Designing an antibody against a bacterial translation elongation factor-like protein

The binder covers a patch of strands and loops on a bacterial translation elongation factor-like protein, where valines and aromatic rings lie among histidines, aspartates and a lysine.

Target sequence: MAQKTLGQVTHYYDHVGVAVIKLSKGASLKKGDKVQIKGHTTDFSQNVGSLQVDHKDVESVKASDDFGMKVDQKVREGDQILTAA

Starting antibody Fv, heavy and light variable domains: VH: QITLKESGPTLVKPTQTLTLTCTFSGFSLTTGFQVVSWIRQPPGKALEWLASILSDGDKLNNPSLKSRLTVTKDTSKNQVVLTMTNMDPVDTATYYCARLLFIGAIFVGFGVWGQGTLVTVSS VL: DIQMTQSPSSLSTSVGDRVTITCRASQGIYSDLAWYQQKPGKAPKLLIYAASRLHSGVASRFSGSGSGTDFTFTISSLQPEDVATYFCQQLLSRPLTFGQGTKLEIK

This is the structural model for those sequences.
């Protein structure tokens, strides 16, 4: 199955392991989704756990949201968020 | 209203283990994305970050002190506990717990601090 | 580790003067920088976040600017209650590190 690009990492706070993500137009994420995060030095999959918009927990996010996501491994600006198989 | 308060001994002898408790209210370390940190300040000197504990259970220690530090939480009591082994006079400092604040996807800084507790290490 | 170096280490000036304090990171930290005020015997108080954004309830005479490695904190018109130590902190990477502080006094 061809993977779709959901978005990309725009920033990473390594002291707490949180990525800032910008979703592609029309994309969304919700708690429990499985995603792959992939770039030149990055390639791993994880479940979407905690999502936060404006310091509140939310169940889902869409392209208009400014949000952070806890990531299982270090990521870099420009890494892509992909649908997982 | 969010508050934090440090408690524990104010005088310890060299080589002893220090145990400090941060009791907080107005938020929980069980849900959401929350971070409580321990930070110390020797008299007249810069602040030094010691450790953080996250609501998901992740623990982060300052690498320079990693072997001496343990941080744990008791979410039923709204407490975070710092344990620091092998205390030395250079560890004399005011010890704070603080809550890391973020707005949207931006980590803001330590927005709420406890009052601090001075710990003196002396024989 | 990312070192934060402030300048000056102390400063004495008059009420109404403009105050400028600088902070330099040893490597790029984007805009992941906060400024704090600390009065004797008190815990620090957050003033500025994300290098330039004013924290809630903080007086508008306080401001910050910069990105990358070079950052500036400004008090546009010094007030008596601004006597304190001011310091920066990077929030990008572990270990979190603070500047050594700038002690501000009124002559």
């Amino acid at each position: 199955m061809a993977q779709k690009t959901l978005g990309q990492v725009t920033h990473y706070y390594d002291h707490v392991g949180v990525a800032v993500i910008k979703l592609s137009k029309g994309a969304s994420l919700k708690k429990g989704d499985k995603v792959q995060i992939k770039g030149h030095t990055t390639d791993f999959s994880q479940n979407v756990g905690s999502l936060q918009v404006d310091h509140k927990d939310v169940e889902s996010v869409k392209a208009s949201d400014d949000f952070g996501m806890k990531v299982d491994q270090k990521v870099r600006e420009g890494d892509q968020i992909l649908t997982a198989a | 209203q969010i508050t934090l308060k440090e408690s524990g001994p104010t005088l310890v002898k060299p080589t002893q283990t220090l145990t400090l408790t941060c009791t907080f209210s107005g938020f929980s370390l069980t849900t959401g994305f929350q971070v409580v940190s321990w930070i110390r300040q020797p008299p007249g000197k810069a602040l030094e970050w010691l450790a953080s504990i996250l609501s998901d259970g992740d623990k982060l220690n300052n690498p320079s002190l990693k072997s001496r530090l343990t941080v744990t939480k008791d979410t039923s009591k709204n407490q975070v506990v710092l344990t620091m082994t092998n205390m030395d006079p250079v560890d004399t400092a005011t010890y704070y717990c603080a809550r890391l604040l973020f707005i949207g996807a931006i980590f803001v800084g330590f927005g709420v601090w406890g009052q601090g507790t001075l710990v003196t290490v002396s024989s | 580790d990312i070192q934060m170096t402030q300048s000056p280490s102390s400063l004495s000036t008059s009420v109404g003067d403009r105050v400028t304090i600088t902070c330099r990171a040893s490597q790029g930290i984007y805009s992941d920088l906060a400024w704090y005020q600390q009065k004797p015997g008190k815990a620090p108080k957050l003033l500025i976040y994300a290098a330039s954004r004013l924290h809630s309830g903080v007086a508008s005479r306080f401001s910050g600017s910069g990105s990358g490695t070079d950052f500036t904190f400004t008090i546009s018109s010094l007030q008596p209650e601004d006597v304190a130590t001011y310091f920066c902190q990077q929030l990008l990477s572990r270990p979190l590190t603070f500047g050594q502080g700038t002690k501000l006094e009124i002559k």

All structures and outcomes here are computed, not measured. Numbering is sequential along each chain; binder residues are labelled heavy or light, and unlabelled residues are the target's. Each design makes one or more swaps in the template, the best design so far.

1. The first design swaps F to T at heavy position 102, G to H at heavy 104 and L to Y at light 96. Heavy F102 rests against Q52 and H55, heavy G104 grazes D54 and D66, and light L96 meets H15. By prediction, the combination appears to compromise binding severely, so the template stays. No reliable structure emerges to show which swap is responsible.

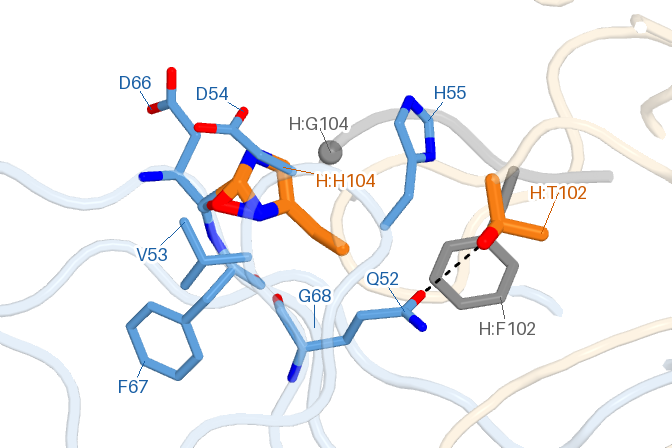
Heavy F to T at 102 and G to H at 104 near Q52, D54, H55 and D66, with old side chains gray, new ones orange and target residues blue. Each close-up shows one of several predicted models, with close polar atoms joined by dashes; some don't hold up in repeat predictions, and the text doesn't count them.

2. Next come G to E at heavy position 32, L to M at heavy 100 and Y to W at light 30. Heavy G32 hydrogen-bonds to D57 through its backbone, heavy L100 brushes H15 and V16, and light Y30 lies against H11. Binding is expected to stay level with the template, which is kept. Heavy M100 sits more closely on H15 and V16, light W30 adds E77, and heavy F33 gains H55, but heavy E32 loses D57. These changes may cancel.

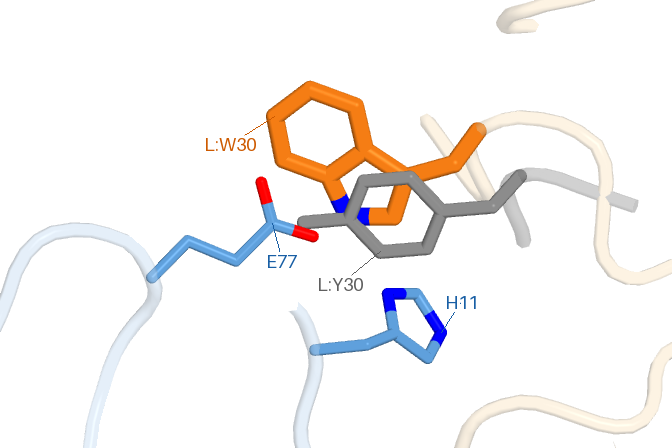
Light Y to W at 30, with H11 and E77.

3. This design swaps L to Y at light position 91, whose backbone hydrogen-bonds to H15. Predicted affinity hardly moves, and the leucine stays. The tyrosine keeps the bond and leans on Y13, while heavy F33 gains S50 and heavy F107 loses V18. A backbone contact plausibly tolerates either side chain.

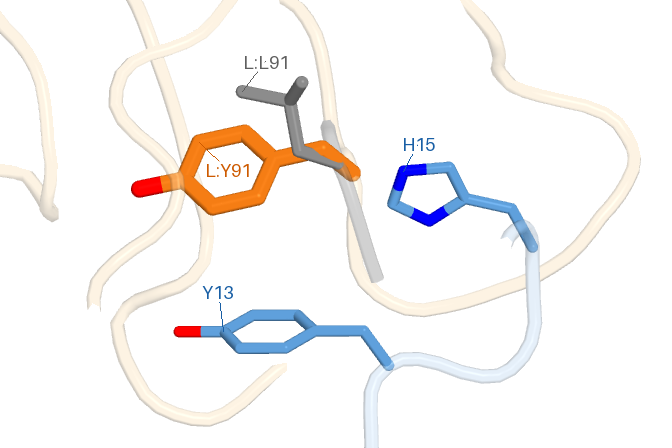
Light L to Y at 91, with Y13 and H15.

4. The swap is F to Y at heavy position 33, where the ring touches V16, V18 and Q52 and the backbone bonds to Q52. In the model it appears neutral and is not kept. The tyrosine leaves the valines and, along with heavy Q34, hydrogen-bonds to H55, perhaps an even trade of nonpolar contact for polar.

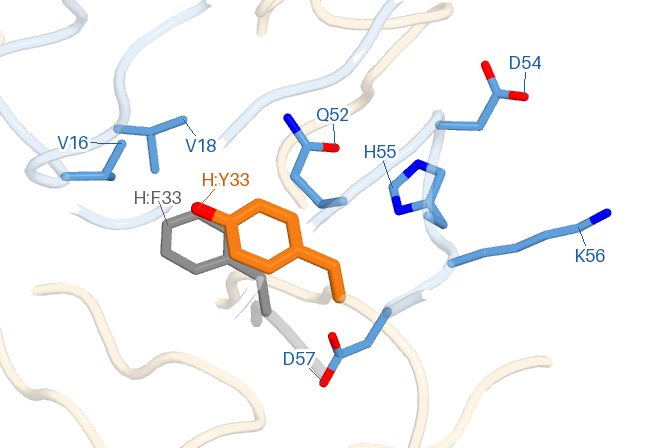
Heavy F to Y at 33, with V16, V18, Q52 and H55.

5. Here the swap is D to W at light position 32, whose aspartate hydrogen-bonds to H11 and nestles against H11 and Y13. Binding is expected to decrease relative to the template, which stands. The complex cannot be placed with confidence, but a bulky indole may fit poorly where a small carboxylate meets the histidine.

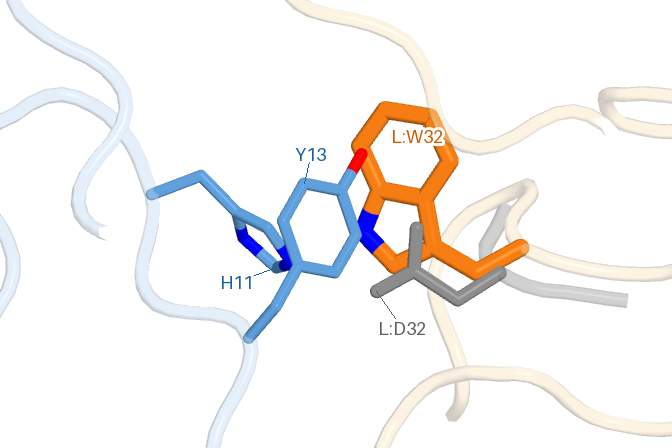
Light D to W at 32, with H11 and Y13.

6. This design combines F to V at heavy position 102, Y to F at light 30 and D to Y at light 32. Heavy F102 contacts Q52 and H55, and both light residues contact H11. Predicted affinity moves sharply downward, and the swaps are dropped. There is no trustworthy structure; another aromatic at light 32 echoes design 5, though any of the swaps could contribute.

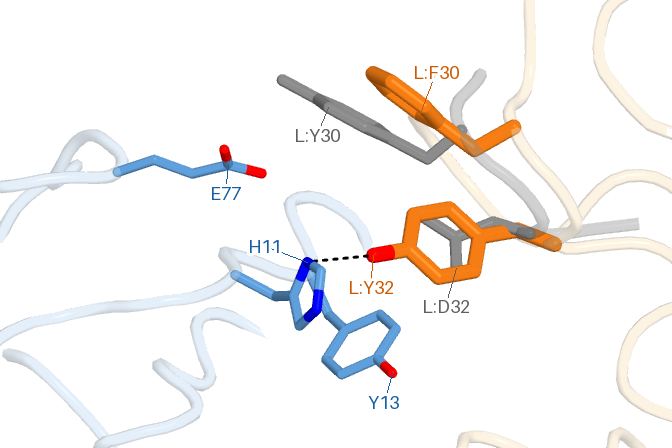
Light Y to F at 30 and D to Y at 32, with H11, Y13 and E77.

7. The swaps are F to A at heavy position 33, R to S at light 94 and L to M at light 96. Heavy F33 covers V16, V18 and Q52, while both light residues press on H15. Together they appear to compromise modelled binding badly, leaving the template unchanged. The binder's placement is uncertain, but shrinking side chains at separate parts of the interface may remove too much contact.

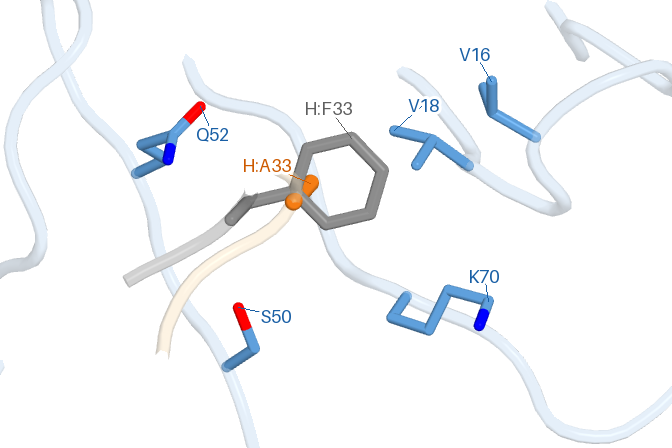
Heavy F to A at 33, with V16, V18 and Q52.

8. This design swaps F to M at heavy position 102, in the third heavy loop, against Q52 and H55. Binding is expected to increase greatly, and this becomes the template. The methionine keeps both contacts and adds a backbone hydrogen bond to H55. Heavy F33 also bonds to H55, while heavy G32 releases D57. A flexible, unbranched side chain may let both loops settle around the histidine.

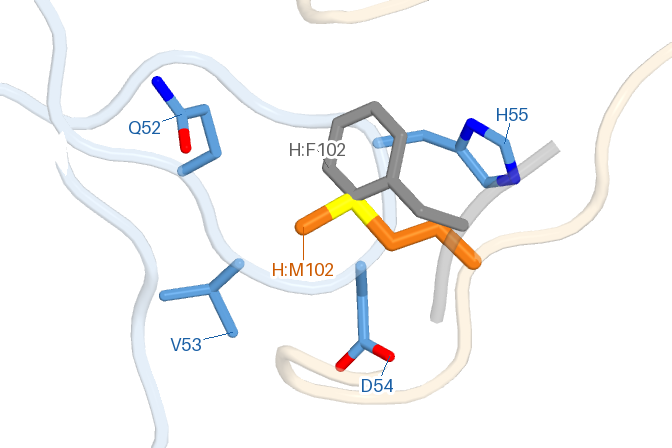
Heavy F to M at 102, with Q52, V53, D54 and H55.

9. Next is F to L at heavy position 33, which now touches V18, Q52 and H55. Computed affinity is essentially unmoved, so the template holds. The leucine gives up V18, but its backbone bonds to Q52 and H55, and heavy L54 picks up V16. The ring itself seems dispensable.

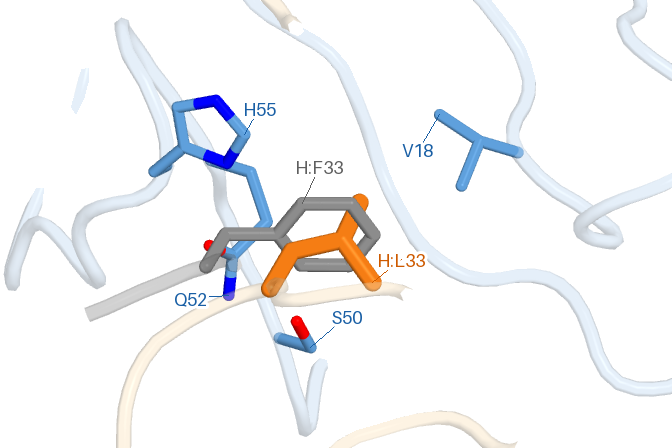
Heavy F to L at 33, with V18, Q52 and H55.

10. F to L at heavy position 33 returns, with G to R at heavy 104 and L to T at light 96. Heavy F33 touches V18, Q52 and H55, heavy G104 bonds through its backbone to D54, and light L96 meets H15. The set appears to boost predicted binding, and all three swaps enter the template. Heavy R104 forms a salt bridge with D66, heavy L33 reaches G68, and light T96 stays on H15, though some hydrogen bonds to H55 disappear. The new charge pair is a plausible cause, but no design isolates it.

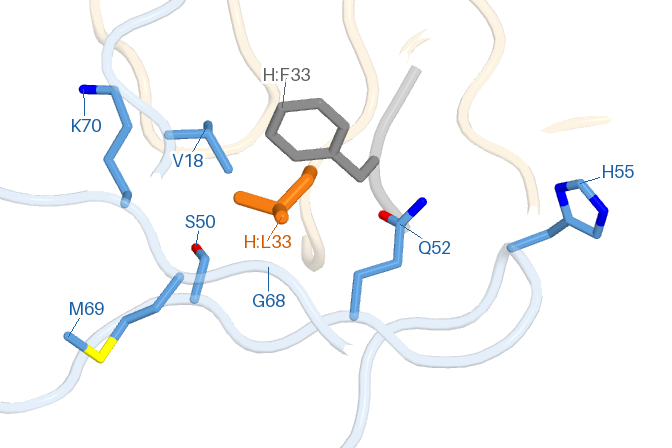
Heavy F to L at 33, with Q52, H55, G68 and K70.

11. The swap is Y to N at light position 30, whose ring lies against H11. Binding is expected to fall below the template's, so the tyrosine stays. Asparagine still touches H11, leaving the loss unexplained by the contacts. Since tryptophan is tolerated within design 2, a broad ring may cover the histidine better.

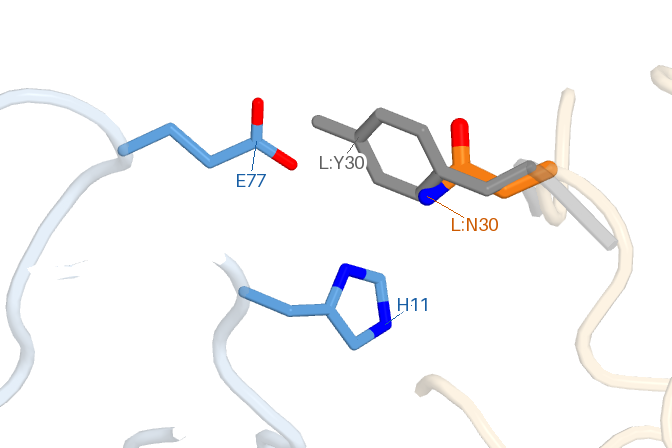
Light Y to N at 30, with H11 and E77.

12. This design swaps F to M at heavy position 107, which spans Y13, V16 and V18 and bonds to Y13 through its backbone. Modelled affinity stays about where it is, as does the template. Methionine loses the valines but holds Y13, which heavy M102 now also touches. The tyrosine may be the more important partner here.

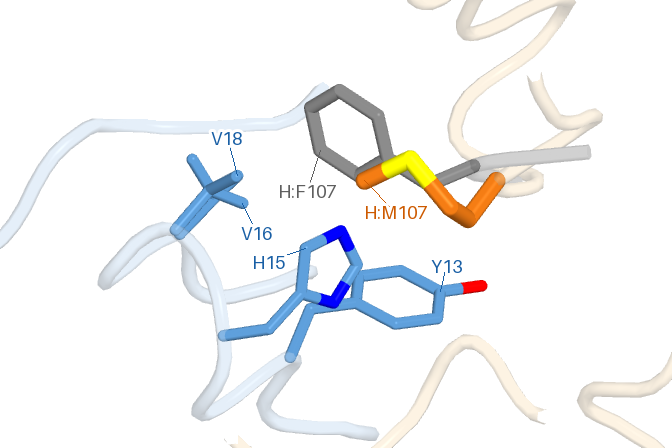
Heavy F to M at 107, with Y13, V16 and V18.

13. Here the swap is Q to R at heavy position 34, where the glutamine only skims Q52 and H55. By prediction it appears to strengthen binding, and it joins the template. The arginine forms a salt bridge with D57, while heavy L33 and heavy I103 ease off Q52 and H55, respectively. Its reach and positive charge probably put an underused position to work.

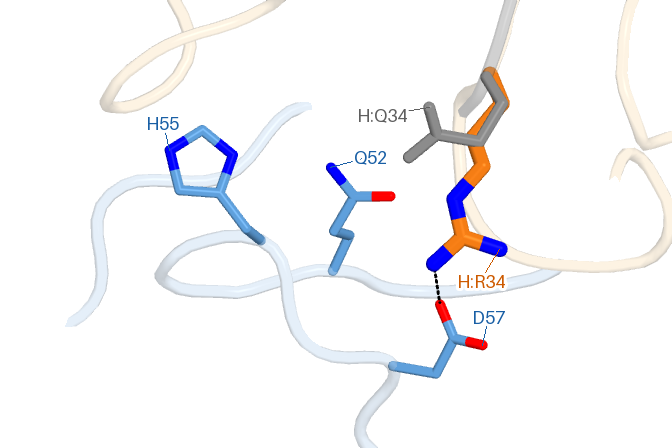
Heavy Q to R at 34, with Q52, H55 and D57.

14. The swaps, all heavy, are G to D at position 32, M to F at 102 and R to Q at 104. The glycine grazes S50, Q52 and D57, the methionine now just brushes Q52 and H55, and the arginine pairs with D66. Binding is expected to decrease, and the template is retained. Heavy F102 lies against Q52, D54, F67 and G68, and heavy Q104 bonds through its backbone to D54, but the D66 bridge and heavy T31's hydrogen bond to D57 vanish. A less positive binder may suit these aspartates poorly, though undoing design 8 could also matter.

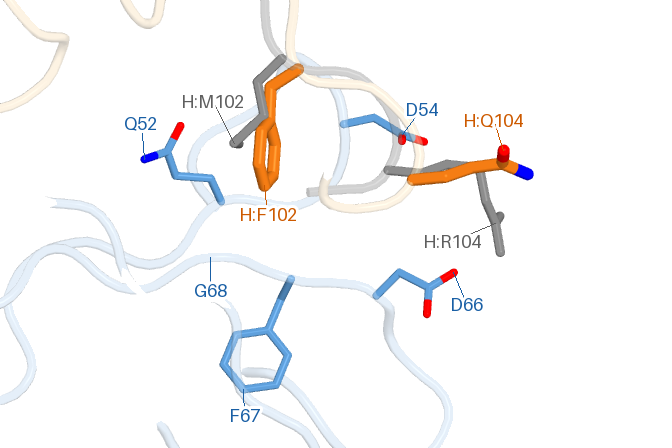
Heavy M to F at 102 and R to Q at 104, with Q52, D54, D66 and F67.

15. This design makes the heavy swaps D to E at position 58, L to S at 100 and A to K at 105. The aspartate pairs with K70, the leucine skims H15 and V16, and the alanine tucks against V20, D66 and F67. Predicted affinity moves steeply downward, and none is kept. Heavy E58 retains the salt bridge, heavy S100 makes no lasting contact, and heavy K105 loses F67. A long, charged side chain in a largely nonpolar spot is a suspect, though it is not tested alone.

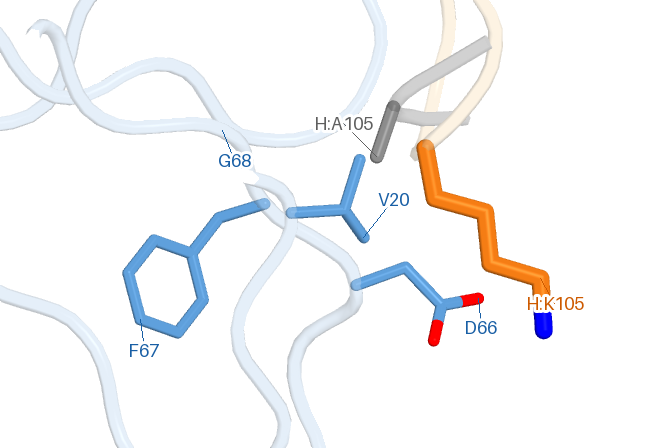
Heavy A to K at 105, with V20, D66 and F67.

16. The swap is L to K at light position 92, which bonds backbone to backbone with D14 and H15. In the model it appears to weaken binding, so the leucine stays. Lysine keeps those bonds and adds one to the backbone of Y12, so the contacts do not explain the decline.

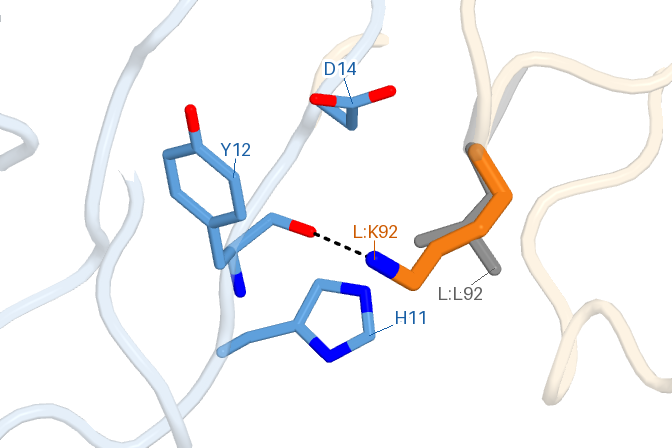
Light L to K at 92, with H11, Y12 and D14.

The best overall is design 13, predicted to bind far better than the start. It carries heavy F to L at 33, Q to R at 34, F to M at 102 and G to R at 104, plus light L to T at 96.

Final sequence: VH: QITLKESGPTLVKPTQTLTLTCTFSGFSLTTGLRVVSWIRQPPGKALEWLASILSDGDKLNNPSLKSRLTVTKDTSKNQVVLTMTNMDPVDTATYYCARLLMIRAIFVGFGVWGQGTLVTVSS VL: DIQMTQSPSSLSTSVGDRVTITCRASQGIYSDLAWYQQKPGKAPKLLIYAASRLHSGVASRFSGSGSGTDFTFTISSLQPEDVATYFCQQLLSRPTTFGQGTKLEIK

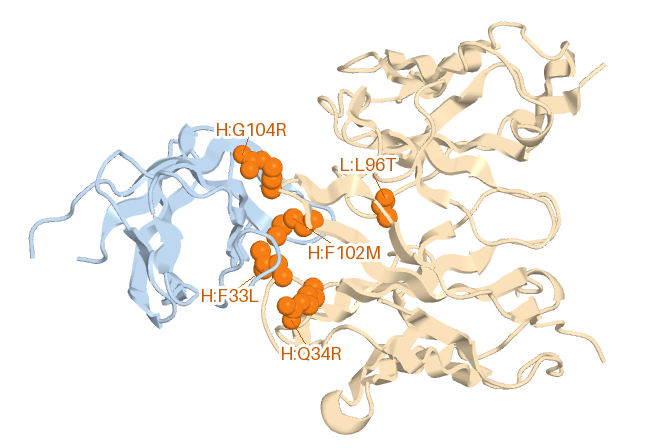
The whole final complex, with the target pale blue, the binder pale orange and side chains that differ from the start as orange spheres.

The predictions favor matching this target's charges: arginine at heavy 34 for D57, probably arginine at heavy 104 for D66, and acidic residues at heavy 56 and 58 for K70. They prefer methionine to phenylalanine at heavy 102. The nonpolar patch is met by a small alanine at heavy 105, against V20 and F67, and by leucine at heavy 60, against V16. Heavy 33 accepts leucine, phenylalanine or tyrosine, and heavy 107 phenylalanine or methionine.

On the light chain, they favor an aromatic at 30 and aspartate at 32 beside H11, leucine at 92, and arginine at 94 with threonine at 96 against H15. They argue against asparagine at light 30, a bulky ring at light 32 and lysine at light 92. Less certainly, because the evidence comes from combined swaps, they disfavor alanine at heavy 33, short branched residues at heavy 102 and lysine at heavy 105.